Interviewer: The target is a DRTGG domain-containing protein from the Terrabacteria group.

Target sequence: MKLKEIVEVLNAKIFTPDTYDGEKEVKYACGSDMMSDALMLLRTAPDRFFEHGVLLTGLVTKQSIRTAEMLDFEVVILVRGKTPNDNVYDAAQESGIIVIGTDDSMFTASGKLYANGVLGKAE

Starting binder: GELRRILATIRRIIDELKARFAANPTEELRDAVLFATYLFAQVKDPEASKRRTRKAFDYLIANAPDFRGEFQRAKEAFFALNGLPADPQ

Predicted starting complex, target first:
């Protein structure tokens, strides 16, 4: 699923237009509001999971961006209408991480991606 | 062994960072505890990504300056134990 199609399906807002790439292919997703859980859960995921993956979160802090960077995610999707503050935006720009946002809840956003063939963590 | 010594060093630093956070709860200390805990799990797991383990070491060296020397020495020991350079550049 292309990132531009995700933006359409989620009715998403693009917060990082300078790094946004609508042609980026997305195959995997993981949602978490707790970065300690995301870090432990995804320790065993292969590199392609992150290269072609998105992190969905309602946690609007630099910690979310640093976790995404640590795990090599290239895209973060903010759920529940959350928007980045200056600190989150600056961290995303420094890391080259794309940030978009949706009014949808974590479950609804994840469900829409799954319905379009995006997969969760393999094994 | 050498791996057990590295893990013991990281564990001790985690405990000290937690104590500092309890005394002075800052974002920097919270994040240091988070990523040191992640580093411990990465070092303990022989199947963990060495690339991400290196990133976790490098984060702590840059962002936990009171422990920079200890993290640098642990990084060097860990990668030597695995037959890899500490800095592959």
């Amino acid at each position: 699923m292309k990132l531009k199609e995700i933006v359409e399906v989620l009715n998403a807002k693009i917060f990082t237009p300078d790094t946004y790439d609508g042609e980026k292919e997305v195959k995997y997703a993981c949602g978490s509001d707790m970065m300690s859980d995301a870090l432990m859960l995804l320790r065993t995921a292969p590199d392609r999971f992150f290269e072609h993956g998105v992190l969905l979160t309602g946690l609007v802090t630099k910690q979310s961006i640093r976790t995404a960077e640590m795990l090599d995610f290239e895209v973060v999707i903010l759920v529940r209408g959350k928007t980045p503050n200056d600190n989150v935006y600056d961290a995303a720009q420094e890391s080259g991480i794309i940030v978009i946002g949706t009014d949808d809840s974590m479950f609804t956003a994840s469900g829409k991606l799954y319905a379009n063939g995006v997969l969760g963590k393999a094994e | 062994g050498e791996l057990r010594r590295i893990l013991a060093t990281i564990r001790r630093i985690i405990d000290e960072l937690k104590a500092r956070f309890a005394a002075n709860p800052t974002e920097e200390l919270r994040d240091a505890v988070l990523f040191a805990t992640y580093l411990f799990a990465q070092v303990k797991d022989p199947e963990a990504s060495k690339r991400r383990t290196r990133k976790a070491f490098d984060y702590l060296i840059a962002n936990a300056p009171d422990f920079r020397g200890e993290f640098q020495r642990a990084k060097e020991a860990f990668f030597a134990l695995n037959g890899l350079p500490a800095d592959p550049q």

Designer: Every structure and binding outcome here is predicted, not measured.

Interviewer: What is the verdict on giving the binder methionine in place of Asp31 and valine in place of Leu34?

Designer: Neutral, by prediction, so the parent sequence stays. Met31 trades a hydrogen bond to the target's Gln63 for packing against Gln63 and Arg66. Leu34 touches the target's Met35, Ser36, Leu39 and Gln63, whereas the shorter valine reaches only Ser36. Gains and losses may cancel.

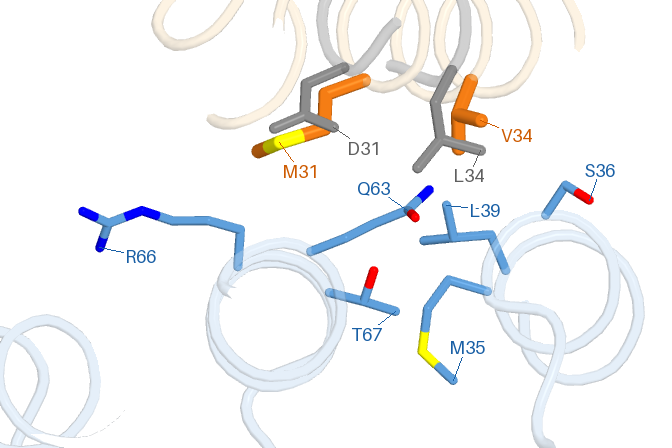
Valine in place of Leu34 and methionine in place of Asp31 near the target's Ser36, Gln63 and Arg66, with old side chains gray, new ones orange and target residues blue. Dashes in these pictures mark polar contacts in a single prediction; the discussion ignores those that don't recur across predictions.

Interviewer: Would you expect leucine in place of Phe35, with proline in place of Asp45, to destabilise the complex?

Designer: Yes, probably severely, and no reliable binding mode emerges. In the parent sequence, Phe35 lies against the target's Leu39, Arg66, Thr67 and Met70, while Asp45, in a loop, forms a salt bridge with the target's Arg43. Leucine offers less surface, and proline removes the charge and restricts the backbone. Either could be responsible.

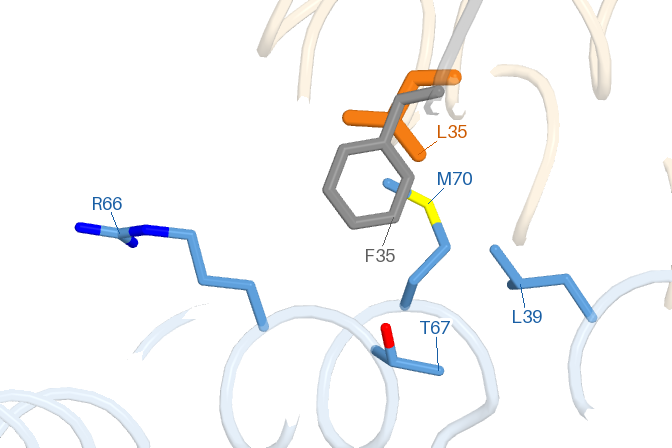
Leucine in place of Phe35, overlaid on the earlier pose, with the target's Leu39, Arg66, Thr67 and Met70.

Interviewer: How would binding shift with asparagine in place of Arg30 and tryptophan in place of Phe35?

Designer: It would likely weaken greatly. Asn30, like the arginine, only grazes the target's Gln63. Trp35 keeps phenylalanine's partners, but the binder's Tyr59 loses the target's Met70. The larger ring may disturb nearby packing, though the contacts hardly explain so large a drop.

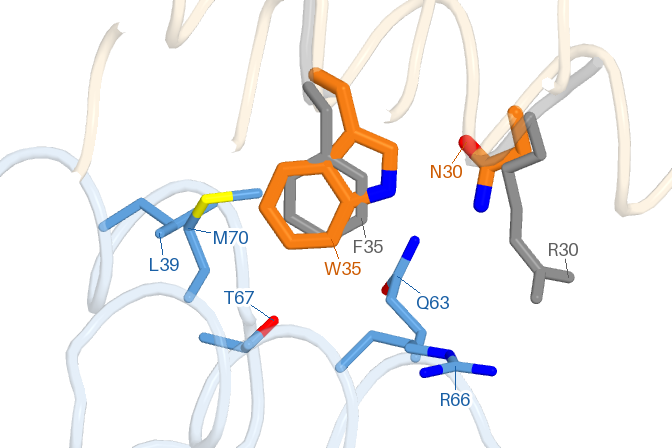
Tryptophan in place of Phe35 and asparagine in place of Arg30, with the target's Leu39, Gln63 and Met70.

Interviewer: Is glutamine in place of Arg11, with glutamate in place of Asp45, favourable for binding?

Designer: Yes, it is predicted to be favourable, and this becomes the parent sequence. Position 11, in the binder's first helix, makes no lasting target contact either way. Glu45 rests against the target's Thr44, where aspartate paired with Arg43. Its extra reach may suit this target loop, but the step doesn't separate the two mutations.

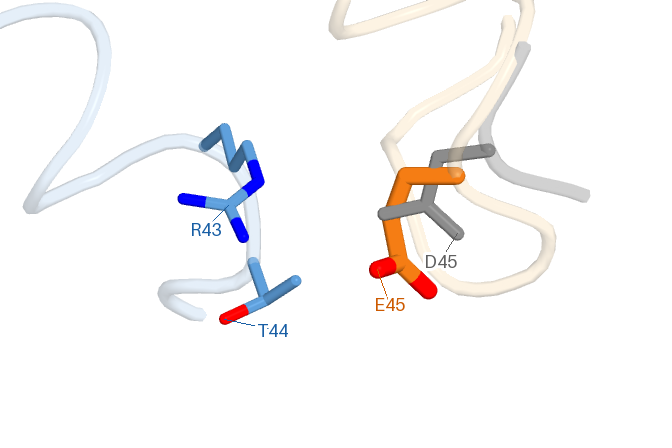
Glutamate in place of Asp45, with the target's Arg43 and Thr44.

Interviewer: Your verdict on arginine in place of Glu27 and methionine in place of Arg52?

Designer: Highly detrimental in the prediction, which finds no dependable pose. Arg52, in the binder's third helix, forms salt bridges with the target's Asp47 and Asp72 and leans on Phe50 and Leu71. Methionine cannot replace those polar contacts. Glu27 only brushes the target's Lys62, but arginine there could repel it.

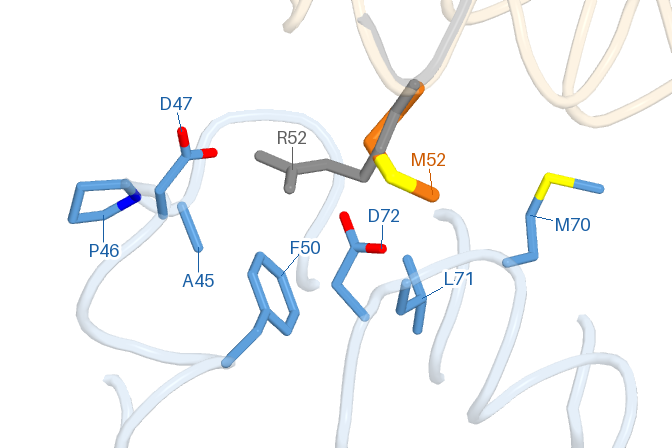
Methionine in place of Arg52, overlaid on the earlier pose, with the target's Asp47, Phe50, Leu71 and Asp72.

Interviewer: Would serine in place of Ala41 and glutamine in place of Tyr59 destabilise the complex?

Designer: Yes, the expected loss is large. Ser41 still touches the target's Met40, and Gln59 its Met70, but three other contacts go: binder Phe35 with target Thr67, binder Tyr38 with target Met40, and binder Arg52 with target Asp47. Small or flexible polar groups may cover these methionines poorly.

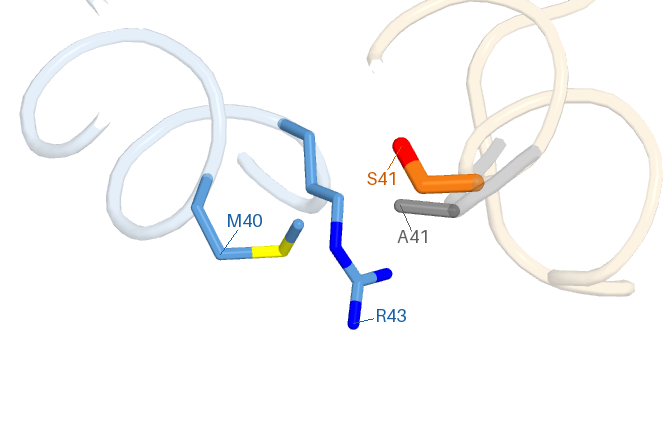
Serine in place of Ala41, with the target's Met40 and Arg43.

Interviewer: What happens to binding with tryptophan in place of Tyr38 and leucine in place of Lys55?

Designer: It would probably weaken sharply. Tyr38 covers the target's Leu39, Met40, Met70 and Leu71. Tryptophan keeps Leu39 and Met70 and adds a hydrogen bond to the Leu39 backbone. Leu55 scarcely reaches the target's Met70 and gives up lysine's salt bridge to Asp72 and hydrogen bond to the Glu69 backbone. The binder's Arg52 also loses the target's Asp47 and Phe50, so the charged edge of the interface seems disrupted.

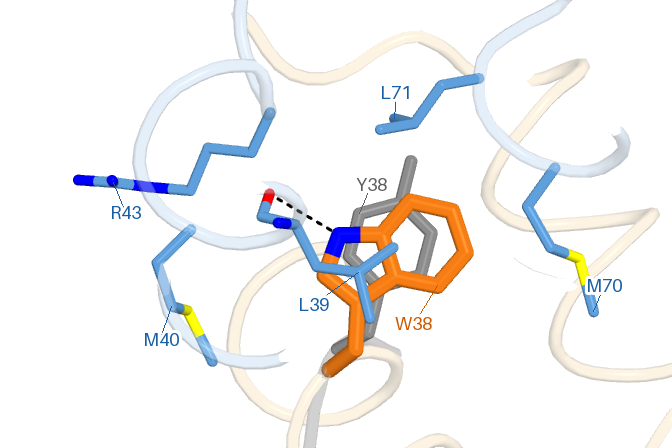
Tryptophan in place of Tyr38, with the target's Leu39, Met40, Met70 and Leu71.

Interviewer: Would aspartate in place of Arg30 and methionine in place of Gln42 be a favourable change?

Designer: Yes, predicted binding improves, and both mutations join the parent sequence. Asp30 hydrogen-bonds to the target's Gln63, and Met42 lies along the target's Arg43; the old residues only skimmed these partners. The binder's Asp31 also gains a salt bridge to the target's Arg66. An acid plausibly suits the region around the target's Lys62 and Arg66, though the credit belongs to the pair.

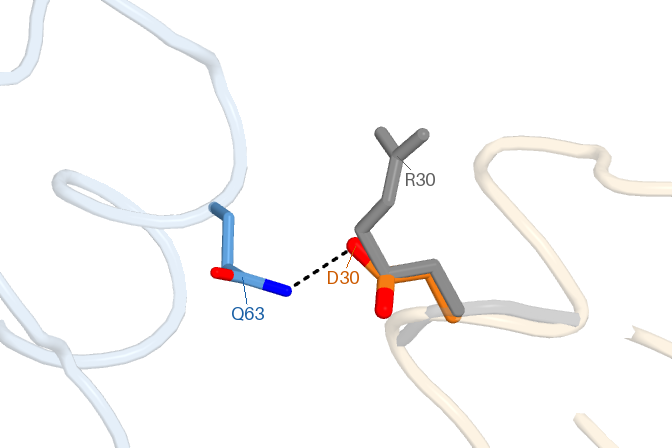
Aspartate in place of Arg30, with the target's Gln63.

Interviewer: And the verdict on glutamine in place of Phe35 with valine in place of Arg52?

Designer: Strongly detrimental, as modelled. Gln35 keeps only the target's Met70 from the patch phenylalanine covers. Val52 loses the salt bridges to the target's Asp47 and Asp72 and hardly reaches Leu71. The binder's Asp30, Leu34 and Tyr38 shed contacts too, suggesting a general loosening.

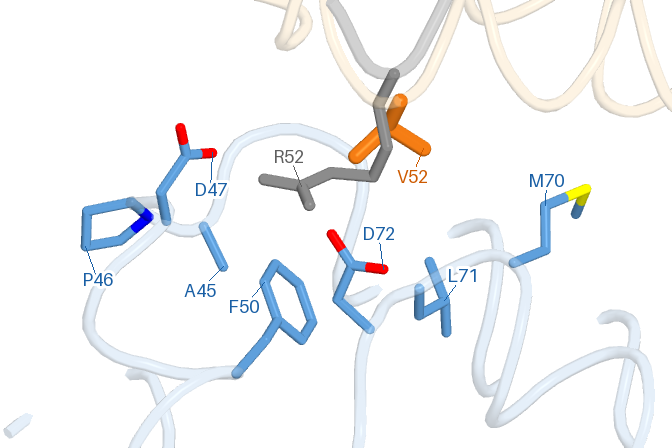
Valine in place of Arg52, with the target's Asp47, Phe50, Leu71 and Asp72.

Interviewer: Should lysine in place of the binder's Glu47, with glutamine in place of Arg52, destabilise the complex?

Designer: No, stability likely stays about the same, and the parent sequence is retained. Binder position 47 only skims the target's Thr44 with either charge. Gln52 exchanges arginine's salt bridges and packing for a hydrogen bond to the backbone of the target's Leu71. Those bridges therefore look dispensable here, perhaps because glutamine, unlike methionine or valine, still offers a good polar partner.

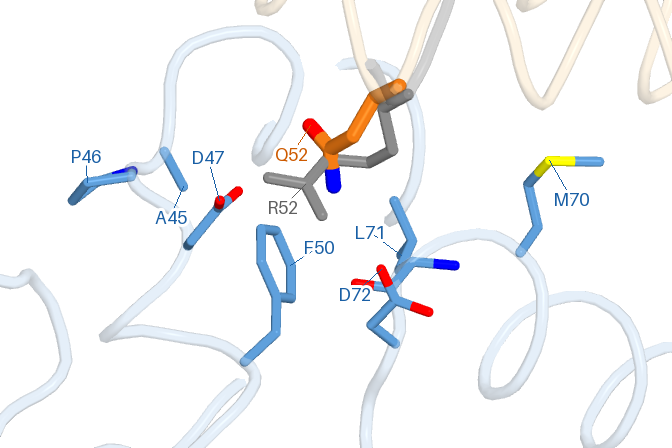
Glutamine in place of Arg52, with the target's Asp47, Leu71 and Asp72.

Interviewer: How would binding respond to glycine in place of Ala41 and phenylalanine in place of Tyr59?

Designer: It would probably not shift, so neither mutation is kept. Gly41 loses the target's Met40, as does the binder's Tyr38. Phe59 sits against the target's Met70 just as tyrosine does. This suggests that the hydroxyl at 59 and the methyl at 41 are expendable, and that losing the ring may explain the earlier result with glutamine at 59.

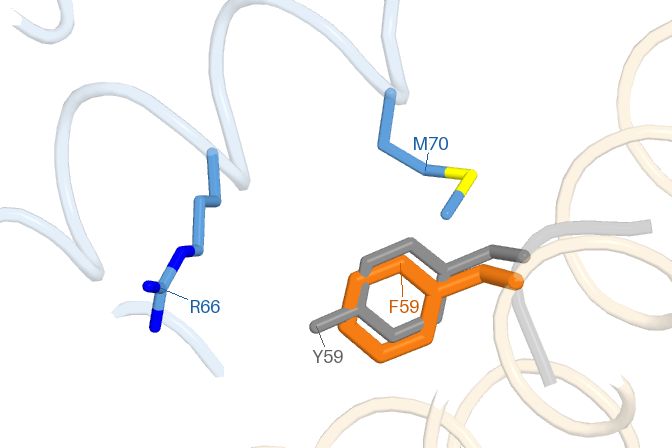
Phenylalanine in place of Tyr59, with the target's Arg66 and Met70.

Interviewer: Is tyrosine in place of Leu34, with leucine in place of Glu47, favourable?

Designer: No, the prediction is very unfavourable. Tyr34 keeps leucine's partners and adds hydrogen bonds to the target's Thr67 and Met35 backbone, while Leu47 settles against the target's Thr44. However, binder Asp30 loses target Gln63, Phe35 loses target Thr67, and Tyr38 loses target Leu71. The bulky ring may make its new bonds by displacing its neighbours.

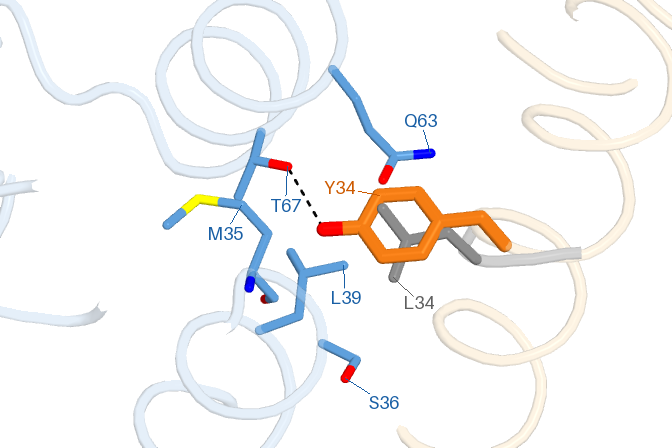
Tyrosine in place of Leu34, with the target's Met35, Gln63 and Thr67.

Interviewer: What is the verdict on arginine in place of Leu34 and phenylalanine in place of Tyr59?

Designer: Detrimental, according to the prediction. Arg34 retains the target's Met35, Leu39 and Gln63 but loses Ser36, and the binder's Asp31 no longer hydrogen-bonds to Gln63. Phe59 still meets the target's Met70 and was tolerated earlier, so the likelier cause is a long, charged side chain in a partly hydrophobic spot.

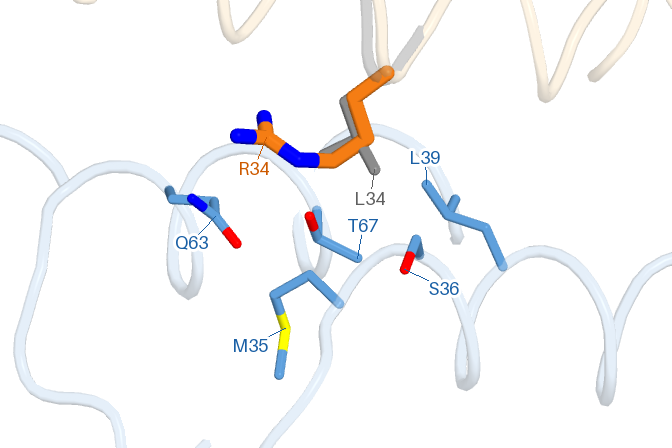
Arginine in place of Leu34, with the target's Met35, Ser36, Leu39 and Gln63.

Interviewer: Do you expect lysine in place of Asp31 and phenylalanine in place of Lys55 to destabilise the complex?

Designer: Yes, probably drastically, with no trustworthy pose remaining. Asp31 engages the target's Gln63 and Arg66, and lysine would set like charges together. Phe55 can reproduce neither lysine's bridge to the target's Asp72 nor its bond to the Glu69 backbone. Both sides of the hydrophobic patch presumably lose a polar anchor.

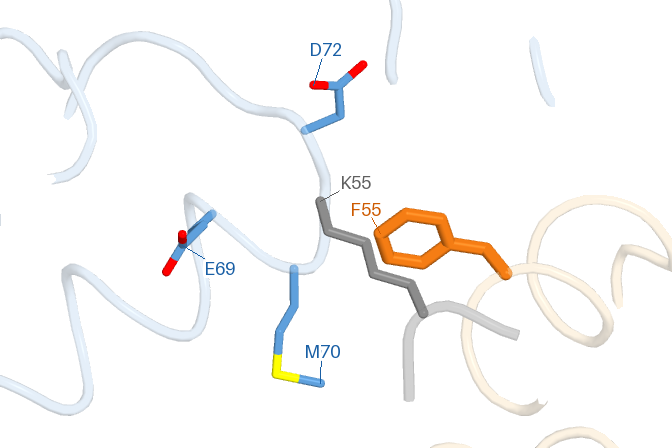
Phenylalanine in place of Lys55, with the target's Glu69, Met70 and Asp72.

Interviewer: Which way would binding move with methionine in place of Asp30 and tyrosine in place of Ala41?

Designer: It would likely weaken. Met30 gives up the hydrogen bond to the target's Gln63, and Tyr41, for all its size, only keeps alanine's contact with the target's Met40. The lost bond and charge are a plausible cause.

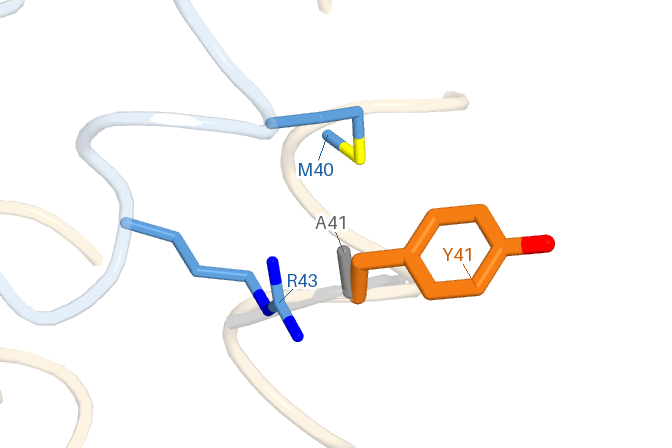
Tyrosine in place of Ala41, with the target's Met40 and Arg43.

Interviewer: Are histidine in place of Glu45 and leucine in place of Ala56 favourable together?

Designer: No, they are predicted to be highly unfavourable. In the current parent sequence, Glu45 both touches the target's Thr44 and forms a salt bridge with Arg43. Histidine merely rests against Arg43. Leu56 reaches the target's Met70 better than alanine, but the binder's Tyr38 loses that residue. Crowding, the missing charge or both could be responsible.

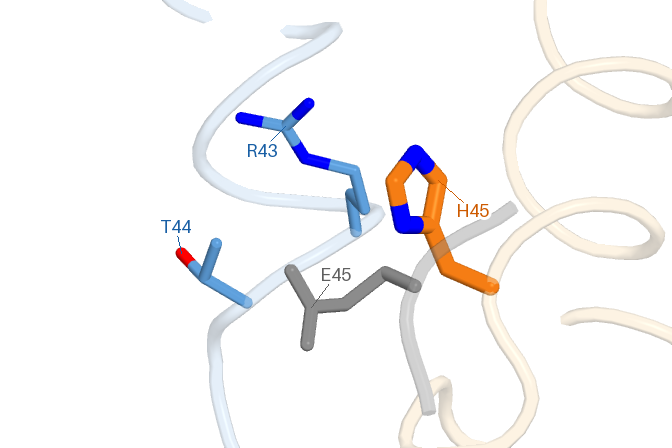
Histidine in place of Glu45, with the target's Arg43 and Thr44.

Interviewer: Your verdict on histidine in place of Asp30 and isoleucine in place of Phe35?

Designer: Very detrimental, by prediction. His30 preserves the hydrogen bond to the target's Gln63, but Ile35 holds only Met70, losing the target's Leu39, Arg66 and Thr67. The binder's Arg52 also loses its bridge to the target's Asp72. A branched side chain seems unable to span the surface that the flat ring covers.

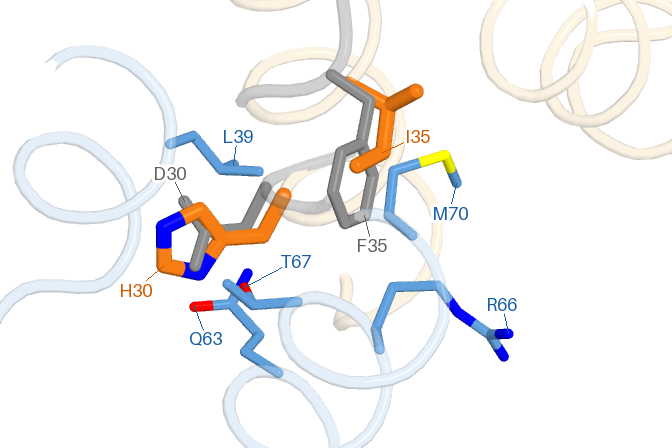
Isoleucine in place of Phe35 and histidine in place of Asp30, with the target's Leu39, Gln63, Thr67 and Met70.

Interviewer: Would tryptophan in place of both Tyr38 and Ala41 destabilise the complex?

Designer: No, stability is expected to hold about level, and the parent sequence stands. Trp38 covers the target's Leu39, Met70 and Leu71, while Trp41 covers Met40. There appears to be room for both rings. This points toward leucine at 55 as the problem in the earlier step with Trp38, and methionine at 30 in the step with Tyr41, without proving either.

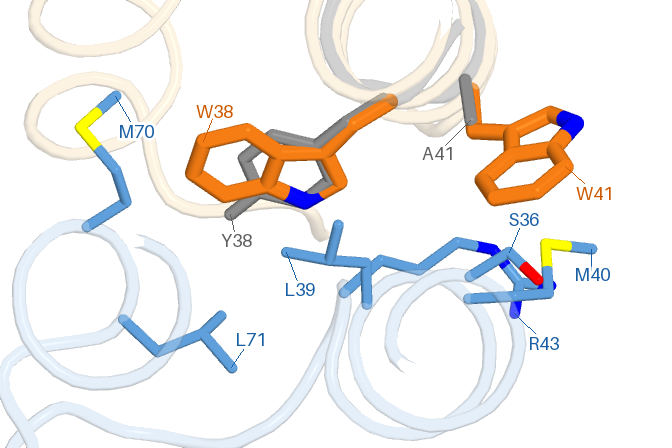
Tryptophan in place of both Tyr38 and Ala41, with the target's Leu39, Met40, Met70 and Leu71.

Interviewer: How would binding shift with phenylalanine in place of Asp30 and tyrosine in place of Glu45?

Designer: It would likely weaken greatly, and the complex has no credible pose. The mutations remove the acids that engage the target's Gln63 and Arg43. Bulky, uncharged rings probably suit these polar edges poorly.

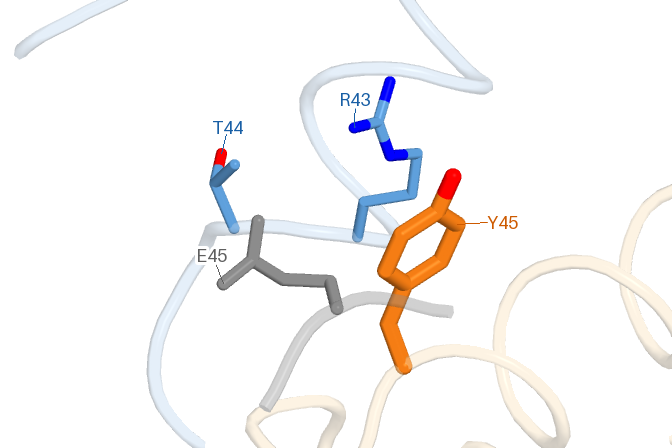
Tyrosine in place of Glu45, with the target's Arg43 and Thr44.

Interviewer: Which design comes out best overall?

Designer: The one with glutamine in place of Arg11, aspartate in place of Arg30, methionine in place of Gln42 and glutamate in place of Asp45. It is predicted to bind far better than the starting binder, with a confidently modelled interface.

Final binder: GELRRILATIQRIIDELKARFAANPTEELDDAVLFATYLFAMVKEPEASKRRTRKAFDYLIANAPDFRGEFQRAKEAFFALNGLPADPQ

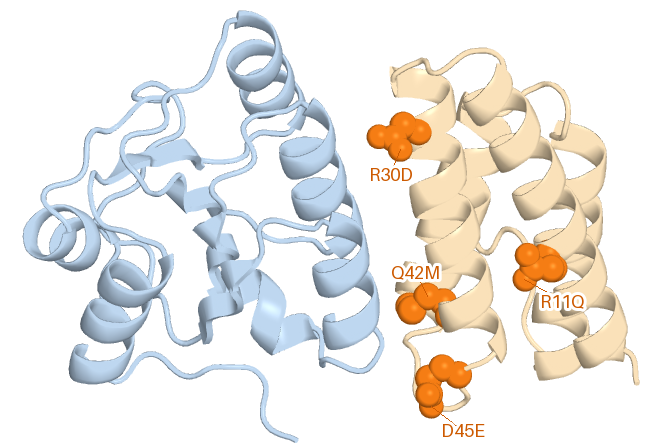
The whole final complex, with the target pale blue, the binder pale orange and side chains that differ from the start as orange spheres.

Interviewer: What does this target want from a binder?

Designer: The predictions favour a hydrophobic centre over the target's Leu39, Met40, Met70 and Leu71. On the binder, that means phenylalanine at 35, a modest aliphatic residue at 34 and aromatic rings at 38 and 59. Position 41 appears to accept a wide range of sizes.

Around that centre, they favour aspartates at binder positions 30 and 31 for the target's Gln63 and Arg66, and methionine at 42 and glutamate at 45 for its Arg43. Facing the target's Asp47 and Asp72, they favour the binder's Arg51, Lys55 and either arginine or glutamine at 52.

They argue against replacing the binder's Phe35, putting tyrosine or arginine at 34, removing the acid at 30 or 45, or making 52 or 55 hydrophobic. Because every step pairs two mutations, these preferences for individual positions remain inferences.